Scientist: The target is a VOC family protein from Paenibacillus: MKIQEIRLQTSGLQEMKRFYSQVLELPIMHEQEESITFQAGASRLTFMRGKEAEAGRPFYHFAFNITENKIGQCVDWLKRKGAAINRIEGEDIQHLSHWNAHAVYLFDPAGNLIEFIARHDGQGREAGKSASFGVPDIECISEIGLPVEDVPTAAAALKERYGADVYIAAYPLFAPLGNEEGLLILCSTQRQWFGTDKYAAIHPVDIVLRDSVNDDAQLLRYPYRILRQTV

The starting design is a 78-residue minibinder: MKVTKEEFLKIARKVLDSFKDDPNSPSTQKEISKLLKLLKENFGDKYDEVLKALERLFIYNTDKDKVIKKVDEILNED

Here is the predicted structure of the unmutated complex.
């Protein structure tokens, strides 16, 4: 399963433009008054201005796959850019040994929990000669969080429609569905995001899956649309 | 059901062993659900903090003994 694009709402479109284009140096692919789309390797990241009357401030969790052997250089790069890496139990780098991966977490200006993850078993291995980290090392978007009230029920729905199985392991409040190239991360709304005190919250998400043959569908009654790739 | 902190830790260690052995089995998933229910019923003021500690094993495969030690510390905080 591969994520072609995620479309997220934000209340701070100009702050997001500055962060993703200037701090993370992602190329802008398209910009309109109400939206901006960045290139994230093989994926697209789109922020859309939320409805003017909405009281809530949307926030999400998503992840970028990076060059598998550059997690340390990624940390150095982020620090030089002035980004504050979330320290969890005193560590900048998290070892996800079940996934054979290392990750770092930080907040963007809208309070999204973003992640850079180096996976050691995937297609992310690169014959790169540079010791430094940069935009070419950002390979794709490989994770999008989908908060739900009942994780097992939502997981069954995604398995039935898309054949997305649990990746490695799940527990009743958390289920990663797919593979190392693209994961739909089901998370209970009764759970706080890793390394934070923010409860996972339901906000609209559009997800474009590469090579999906299924018609566009909403996940149960959630404002989560899973879309076919358009040309 | 009422449990002491020591009884909860014993149950938690057994549930973490089951998860390490067979994480996705229906019985392991039921054991985790029961553990989380006991946590909420007996130590609800510390639910989120203990859940975060348990998730270090469930999601990030942190050493079981370190996780249990952290849970013990949280449950004994004033």
């Amino acid at each position: 399963m591969k994520i072609q694009e995620i479309r997220l709402q934000t209340s701070g479109l100009q702050e997001m433009k500055r962060f993703y284009s200037q701090v993370l140096e992602l190329p802008i692919m398209h910009e309109q008054e109400e939206s901006i789309t960045f290139q994230a390797g093989a994926s697209r990241l789109t922020f859309m201005r939320g409805k003017e009357a909405e009281a809530g401030r949307p926030f999400y969790h998503f992840a970028f796959n990076i060059t598998e052997n550059k997690i340390g250089q990624c940390v150095d790069w982020l620090k030089r850019k002035g980004a504050a890496i979330n320290r969890i139990e005193g560590e900048d780098i998290q070892h996800l040994s079940h996934w054979n991966a290392h990750a770092v977490y930080l907040f963007d200006p809208a309070g999204n929990l973003i992640e850079f993850i180096a996976r050691h078993d995937g297609q992310g291995r690169e014959a790169g000669k540079s010791a430094s980290f940069g935009v070419p090392d950002i390979e794709c978007i490989s994770e999008i969080g989908l908060p739900v009230e009942d994780v097992p029920t939502a997981a069954a729905a995604l398995k039935e429609r898309y054949g997305a199985d649990v990746y490695i392991a799940a527990y009743p409040l958390f289920a990663p569905l797919g593979n190392e190239e693209g994961l739909l991360i089901l998370c209970s709304t009764q759970r706080q995001w890793f390394g934070t005190d923010k409860y996972a919250a339901i906000h609209p998400v559009d997800i474009v899956l590469r090579d999906s043959v299924n018609d566009d569908a909403q996940l149960l009654r959630y404002p989560y649309r899973i879309l076919r790739q358009t040309v | 059901m009422k449990v002491t902190k020591e009884e909860f830790l014993k149950i938690a260690r057994k549930v973490l062993d089951s998860f390490k052995d067979d994480p996705n089995s229906p019985s392991t998933q039921k054991e985790i659900s029961k553990l989380l229910k006991l946590l909420k019923e007996n130590f609800g003021d510390k639910y989120d903090e203990v859940l975060k500690a348990l998730e270090r094993l469930f999601i990030y495969n942190t050493d079981k003994d370190k996780v249990i030690k952290k849970v013990d510390e949280i449950l004994n905080e004033d």

All structures and outcomes here are computational predictions about the binding interface, not measurements.

What does Q29K+I32R+I59L do to the binder?

Colleague: It is predicted to destabilize the complex severely. In the starting binder, Gln29 in helix 2 hydrogen-bonds to the backbone of target Ala170, and Ile32 lies against target Tyr171 and Pro172. Ile59, in helix 3, meets target Tyr171 and Phe174. The variant cannot be placed reliably, so its contacts are unknown. A charged arginine may suit that nonpolar patch poorly, but no single edit can be blamed. The start remains the running best.

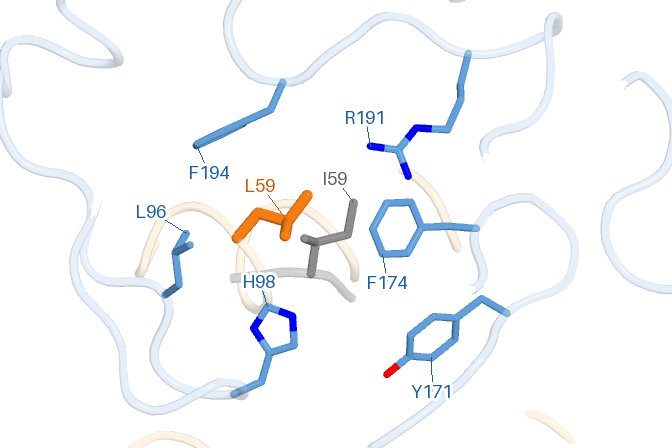
Binder edit I59L, with the old side chain gray, the new one orange, and target Leu96, His98, Tyr171, Phe174, Arg191 and Phe194 blue. Dashes in these pictures mark polar contacts in a single prediction; the text counts only contacts that most of the models share.

Scientist: What about I59V alone?

Colleague: Predicted affinity is about level, so the edit is not kept. Valine is one carbon smaller but still branched and nonpolar, and it reaches the same target rings, Tyr171 and Phe174, which probably explains the tolerance. Binder Leu51 also gains contact with Tyr171.

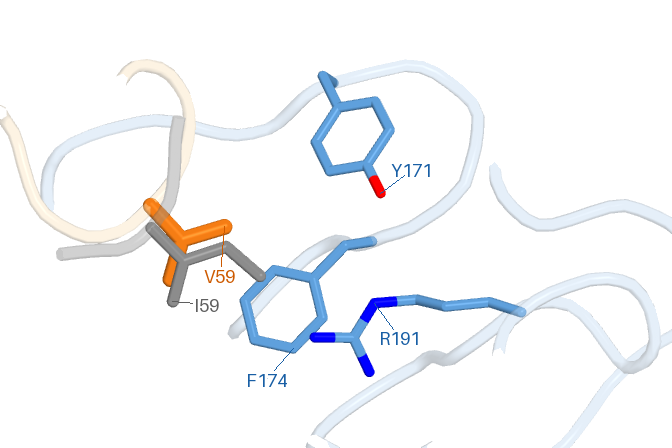
Binder edit I59V with target Tyr171, Phe174 and Arg191.

Scientist: How does R56N, also in helix 3, fare?

Colleague: It is computed to be neutral, and the running best stands. Binder Arg56 forms a salt bridge with target Glu89 and leans on target Phe194, whereas the shorter, uncharged asparagine only grazes Glu89. Binder Leu51 again picks up target Tyr171. The salt bridge seems to contribute little overall, perhaps because water competes for both charges.

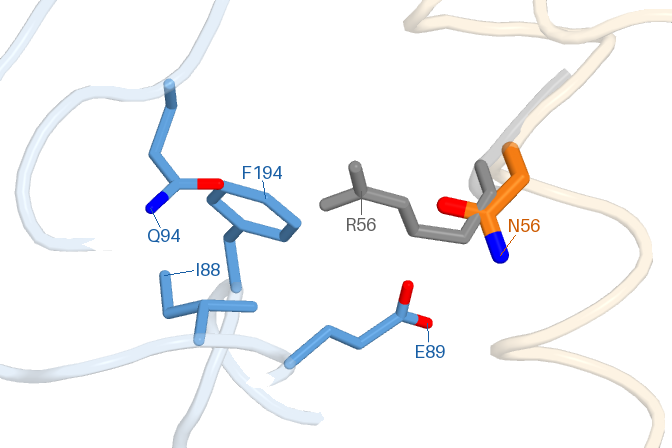
Binder edit R56N with target Ile88, Glu89, Gln94 and Phe194.

Scientist: And I32M+I59Q+Y60V?

Colleague: There is no clear predicted gain or loss, so the start still stands. Binder Met32 covers target Tyr171 and Pro172 as isoleucine does. Binder Gln59 leaves target Tyr171 and Phe174 for His98 and Phe194, and its backbone hydrogen-bonds to target Ser97 and His98. Binder Val60 gives up the tyrosine's contacts with target Leu96 and Phe194, merely skimming His95, Ser97 and His98. The new interactions may offset the lost ones.

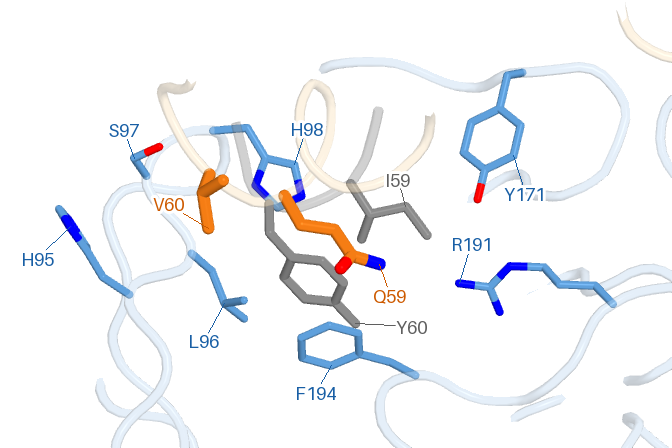
Binder edits I59Q+Y60V with target His95, Leu96, Ser97, His98, Tyr171, Arg191 and Phe194.

Scientist: What happens with F19N+Q29F+D48Q, in helices 1, 2 and 3?

Colleague: Predicted affinity falls sharply, and the variant is set aside. Binder Phe19 rests on target Ala169, but asparagine finds no lasting contact, and binder Pro23 loses Ala169 too. Binder Phe29 lies along target Ala170, Tyr171 and Pro172, yet its ring cannot supply glutamine's hydrogen bond. Binder Gln48 trades aspartate's hydrogen bond to target Tyr199 for bonds to the backbone of target Gln190 and Gln192. A poorer fit around Ala169 and Ala170 is a plausible cause, though the edits are not separated.

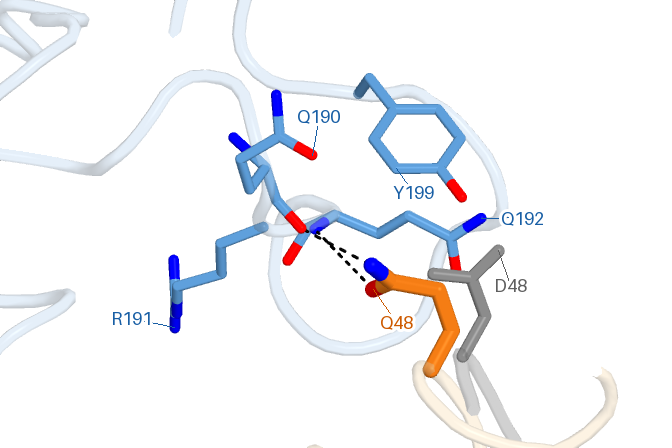
Binder edit D48Q with target Gln190, Arg191, Gln192 and Tyr199.

Scientist: What does N61G do, in the loop after helix 3?

Colleague: It is predicted to stabilize the complex, and this variant becomes the running best. Binder Asn61 hydrogen-bonds to target Ser97 and touches His98. Glycine bonds to Ser97 through its backbone instead, and neighboring binder Tyr60 gains a backbone-to-backbone hydrogen bond with the same serine. Glycine can adopt conformations that other residues find costly, which may let the main chain settle against the target. Binder Leu51 also meets target Tyr171, but that happens in neutral variants too.

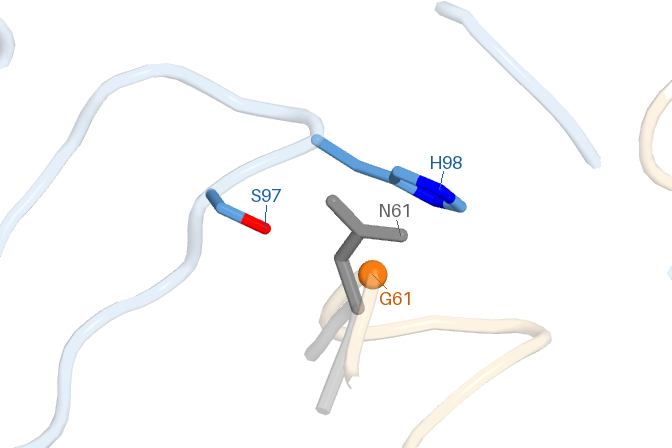
Binder edit N61G with target Ser97 and His98.

Scientist: With Gly61 in place, what comes of Y47W+E55D+I59V in helix 3?

Colleague: The variant is predicted to bind more tightly, and all three edits join the running best. Binder Tyr47 only brushes target Leu173 and Gln190, while the larger tryptophan sits against Leu173 and hydrogen-bonds to the Gln190 backbone. Binder Asp55, though shorter than glutamate, keeps the hydrogen bond to target Tyr171 and the salt bridge to target Arg191. Binder Val59 retains target Tyr171 and Phe174.

Elsewhere, binder Lys40 gains a hydrogen bond to Gln190, and Arg191 gains a contact with binder Leu51 and a hydrogen bond with binder Tyr60. Since I59V alone is neutral in the starting design, the other edits may matter more, but neither is isolated.

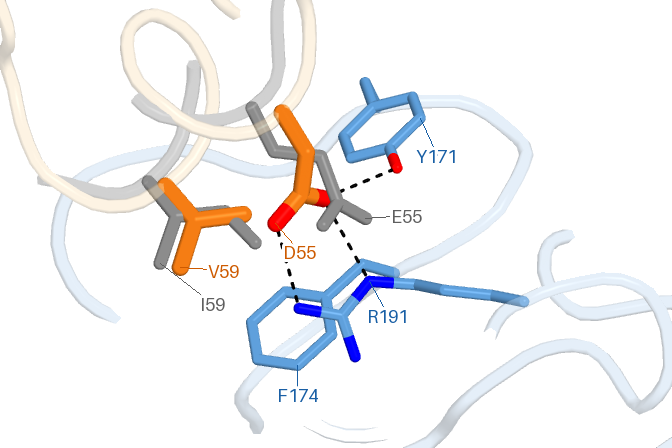
Binder edits E55D+I59V with target Tyr171, Phe174 and Arg191.

Scientist: How does F19D+K52E+F58Q compare with that?

Colleague: It is a large predicted loss and is not carried forward. Binder Phe19 touches target His98 and Ala169 in the running best, and aspartate loses both. In helix 3, binder Lys52 hydrogen-bonds to target Gln192 and the Thr196 backbone, while the oppositely charged glutamate makes neither bond. Binder Gln58 stays against target Tyr171 and adds a backbone hydrogen bond to His98, but binder Leu36 and Leu51 lose that tyrosine. Replacing two aromatic rings with polar groups probably costs nonpolar contact, and the charge reversal may contribute.

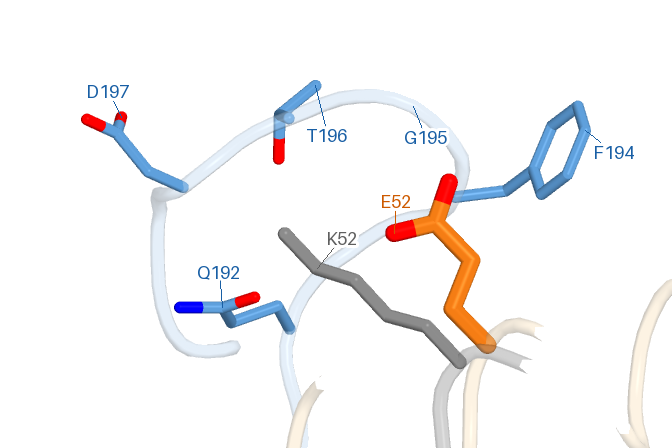
Binder edit K52E with target Gln192, Phe194, Gly195, Thr196 and Asp197.

Scientist: What about N24S+I32R+D48S?

Colleague: That is computed to be strongly unfavorable, leaving the running best unchanged. Binder Asn24, in a loop, hydrogen-bonds to the backbone of target Ile168 and Ala170. Binder Ile32 covers target Tyr171 and Pro172, and binder Asp48 bonds to target Tyr199. No trustworthy bound arrangement emerges for the variant, though the serines may be too short to keep those bonds. Both variants containing Arg32 end this way, which casts suspicion on it without proving it responsible.

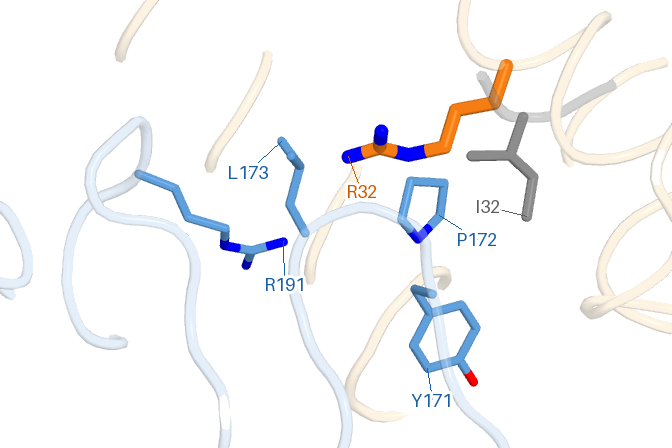
Binder edit I32R with target Tyr171, Pro172, Leu173 and Arg191.

Scientist: And L51V, in helix 3?

Colleague: Predicted binding hardly changes, and leucine stays. Binder Leu51 reaches target Tyr171, Leu173 and Arg191, whereas the shorter valine keeps only Leu173. Binder Leu36 also shifts from Tyr171 to target Pro172. A nonpolar contact with Leu173 may be enough here.

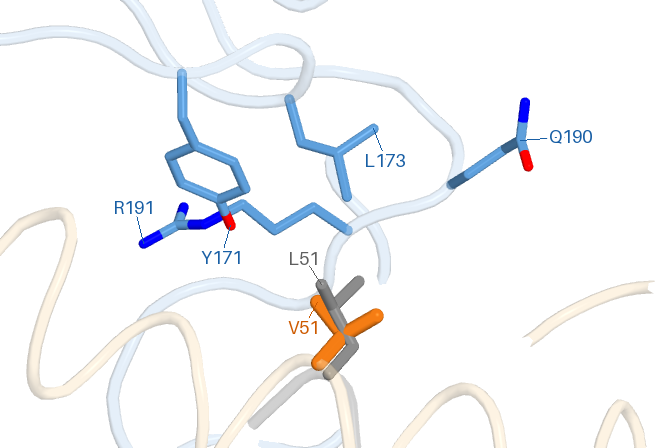
Binder edit L51V with target Tyr171, Leu173, Gln190 and Arg191.

Scientist: What does S33A do in helix 2?

Colleague: The computed effect is negligible, so it is not adopted. Serine and alanine both make only glancing contact with target Pro172, suggesting that the hydroxyl does little at the interface.

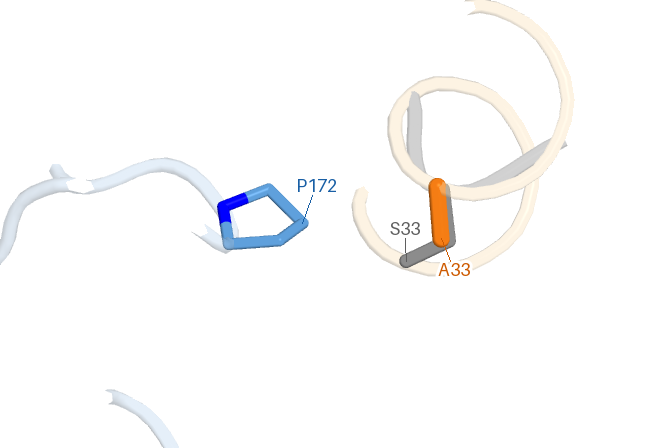
Binder edit S33A with target Pro172.

Scientist: How about Y60I, at the end of helix 3?

Colleague: Predicted affinity holds steady, and the running best keeps tyrosine. Isoleucine preserves the contacts with target Leu96 and Phe194 and the backbone pairing with Ser97, adding another with His98. The hydrogen bond to target Arg191 disappears, and binder Val59 loses target Tyr171. Nonpolar bulk and backbone bonding seem able to stand in for the ring and its hydroxyl.

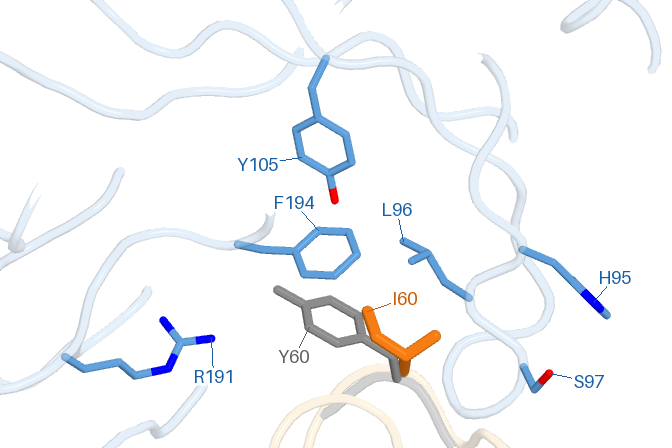
Binder edit Y60I with target His95, Leu96, Ser97, Tyr105, Arg191 and Phe194.

Scientist: What is the outcome of L16F+I68L+K70R?

Colleague: It is computed to be neutral, and none of the edits is kept. Binder position 16 is in helix 1, and 68 and 70 are in helix 4. None has a persistent target contact before or after, and each keeps its nonpolar or charged character. Binder Asp55 gains some contact with target Arg191, without evident benefit.

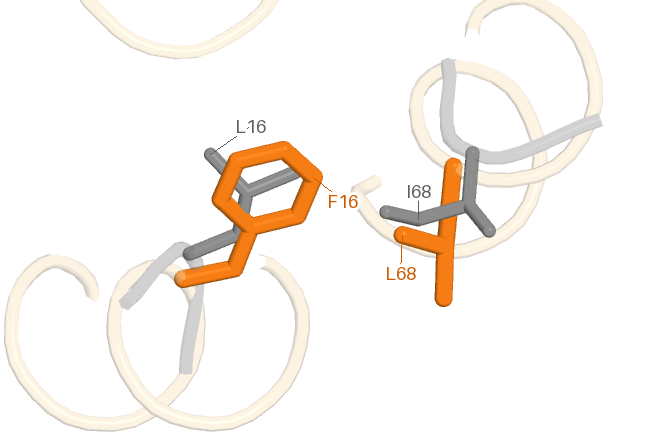
Binder edits L16F+I68L, with no target residue close enough to be drawn.

Scientist: What happens with F19A alone?

Colleague: The variant is predicted to bind more weakly, so phenylalanine stays. Its ring spans target His98 and Ala169, while alanine's methyl group holds neither. Binder Tyr60 also loses its hydrogen bond to target Arg191. This isolates position 19 and suggests that its bulk matters, consistent with the losses in the variants carrying asparagine or aspartate there.

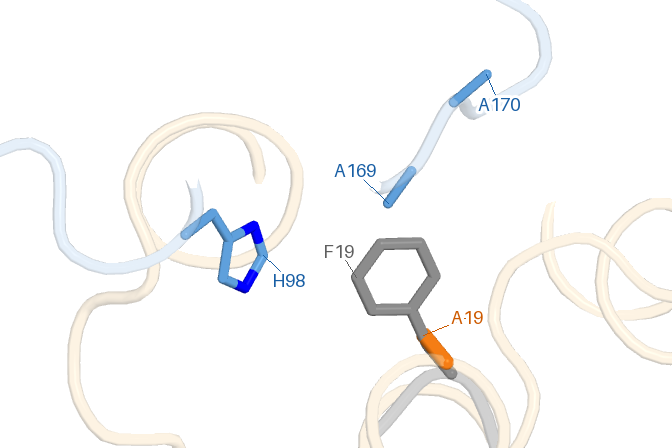
Binder edit F19A with target His98, Ala169 and Ala170.

Scientist: And K52R?

Colleague: Predicted affinity is essentially unchanged, and lysine is retained. Arginine preserves the positive charge and the hydrogen bond to target Gln192, but no longer lies against that residue or bonds to the backbone of target Thr196. Those two interactions appear dispensable.

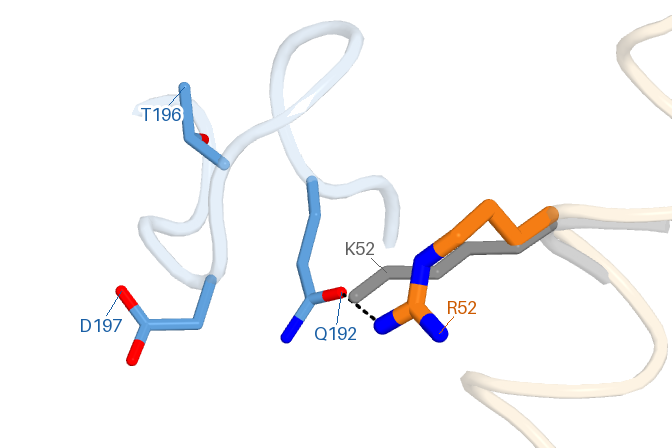
Binder edit K52R with target Gln192, Thr196 and Asp197.

Scientist: Which design is best overall?

Colleague: The one carrying Y47W+E55D+I59V+N61G, a large predicted gain over the start, with a confidently modelled interface.

Its sequence is: MKVTKEEFLKIARKVLDSFKDDPNSPSTQKEISKLLKLLKENFGDKWDEVLKALDRLFVYGTDKDKVIKKVDEILNED

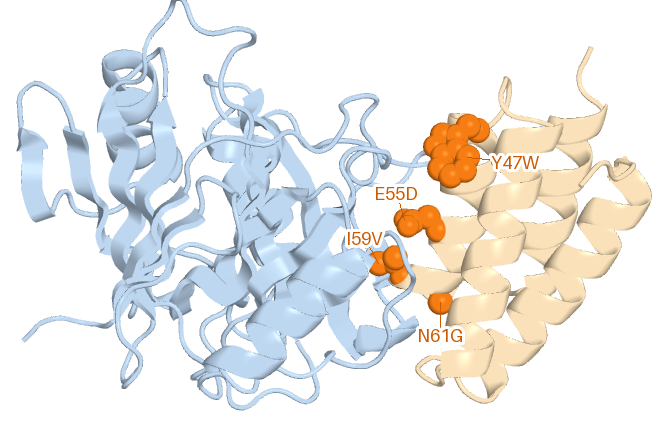
The whole final complex, with the target pale blue, the binder pale orange, and side chains that differ from the start as orange spheres.

Scientist: What does this target want from a binder?

Colleague: The predictions favor nonpolar cover for the target stretch from Ala169 to Phe174. Binder Phe19 has the clearest individual support, as a bulky group against target Ala169 and His98. Binder Ile32, Leu36, Leu51, Phe58 and Val59 surround target Tyr171, with some latitude in size at 51 and 59.

Around that patch, the favored design hydrogen-bonds to the target backbone through Asn24, Gln29 and Trp47. Binder Asp48 and Lys52 engage target Tyr199 and Gln192, and an acidic residue at 55 pairs with target Arg191, although Trp47 and Asp55 are supported only as part of a combination. At binder 61, the predictions prefer glycine, with backbone bonds to target Ser97. Position 60 accepts tyrosine or isoleucine against target Leu96 and Phe194, and the salt bridge from 56 appears optional.

The predictions argue against a small or polar residue at binder 19. Less certainly, because those edits come in groups, they also disfavor arginine at 32, glutamate at 52, and removing the hydrogen-bonding amides at 24 and 29.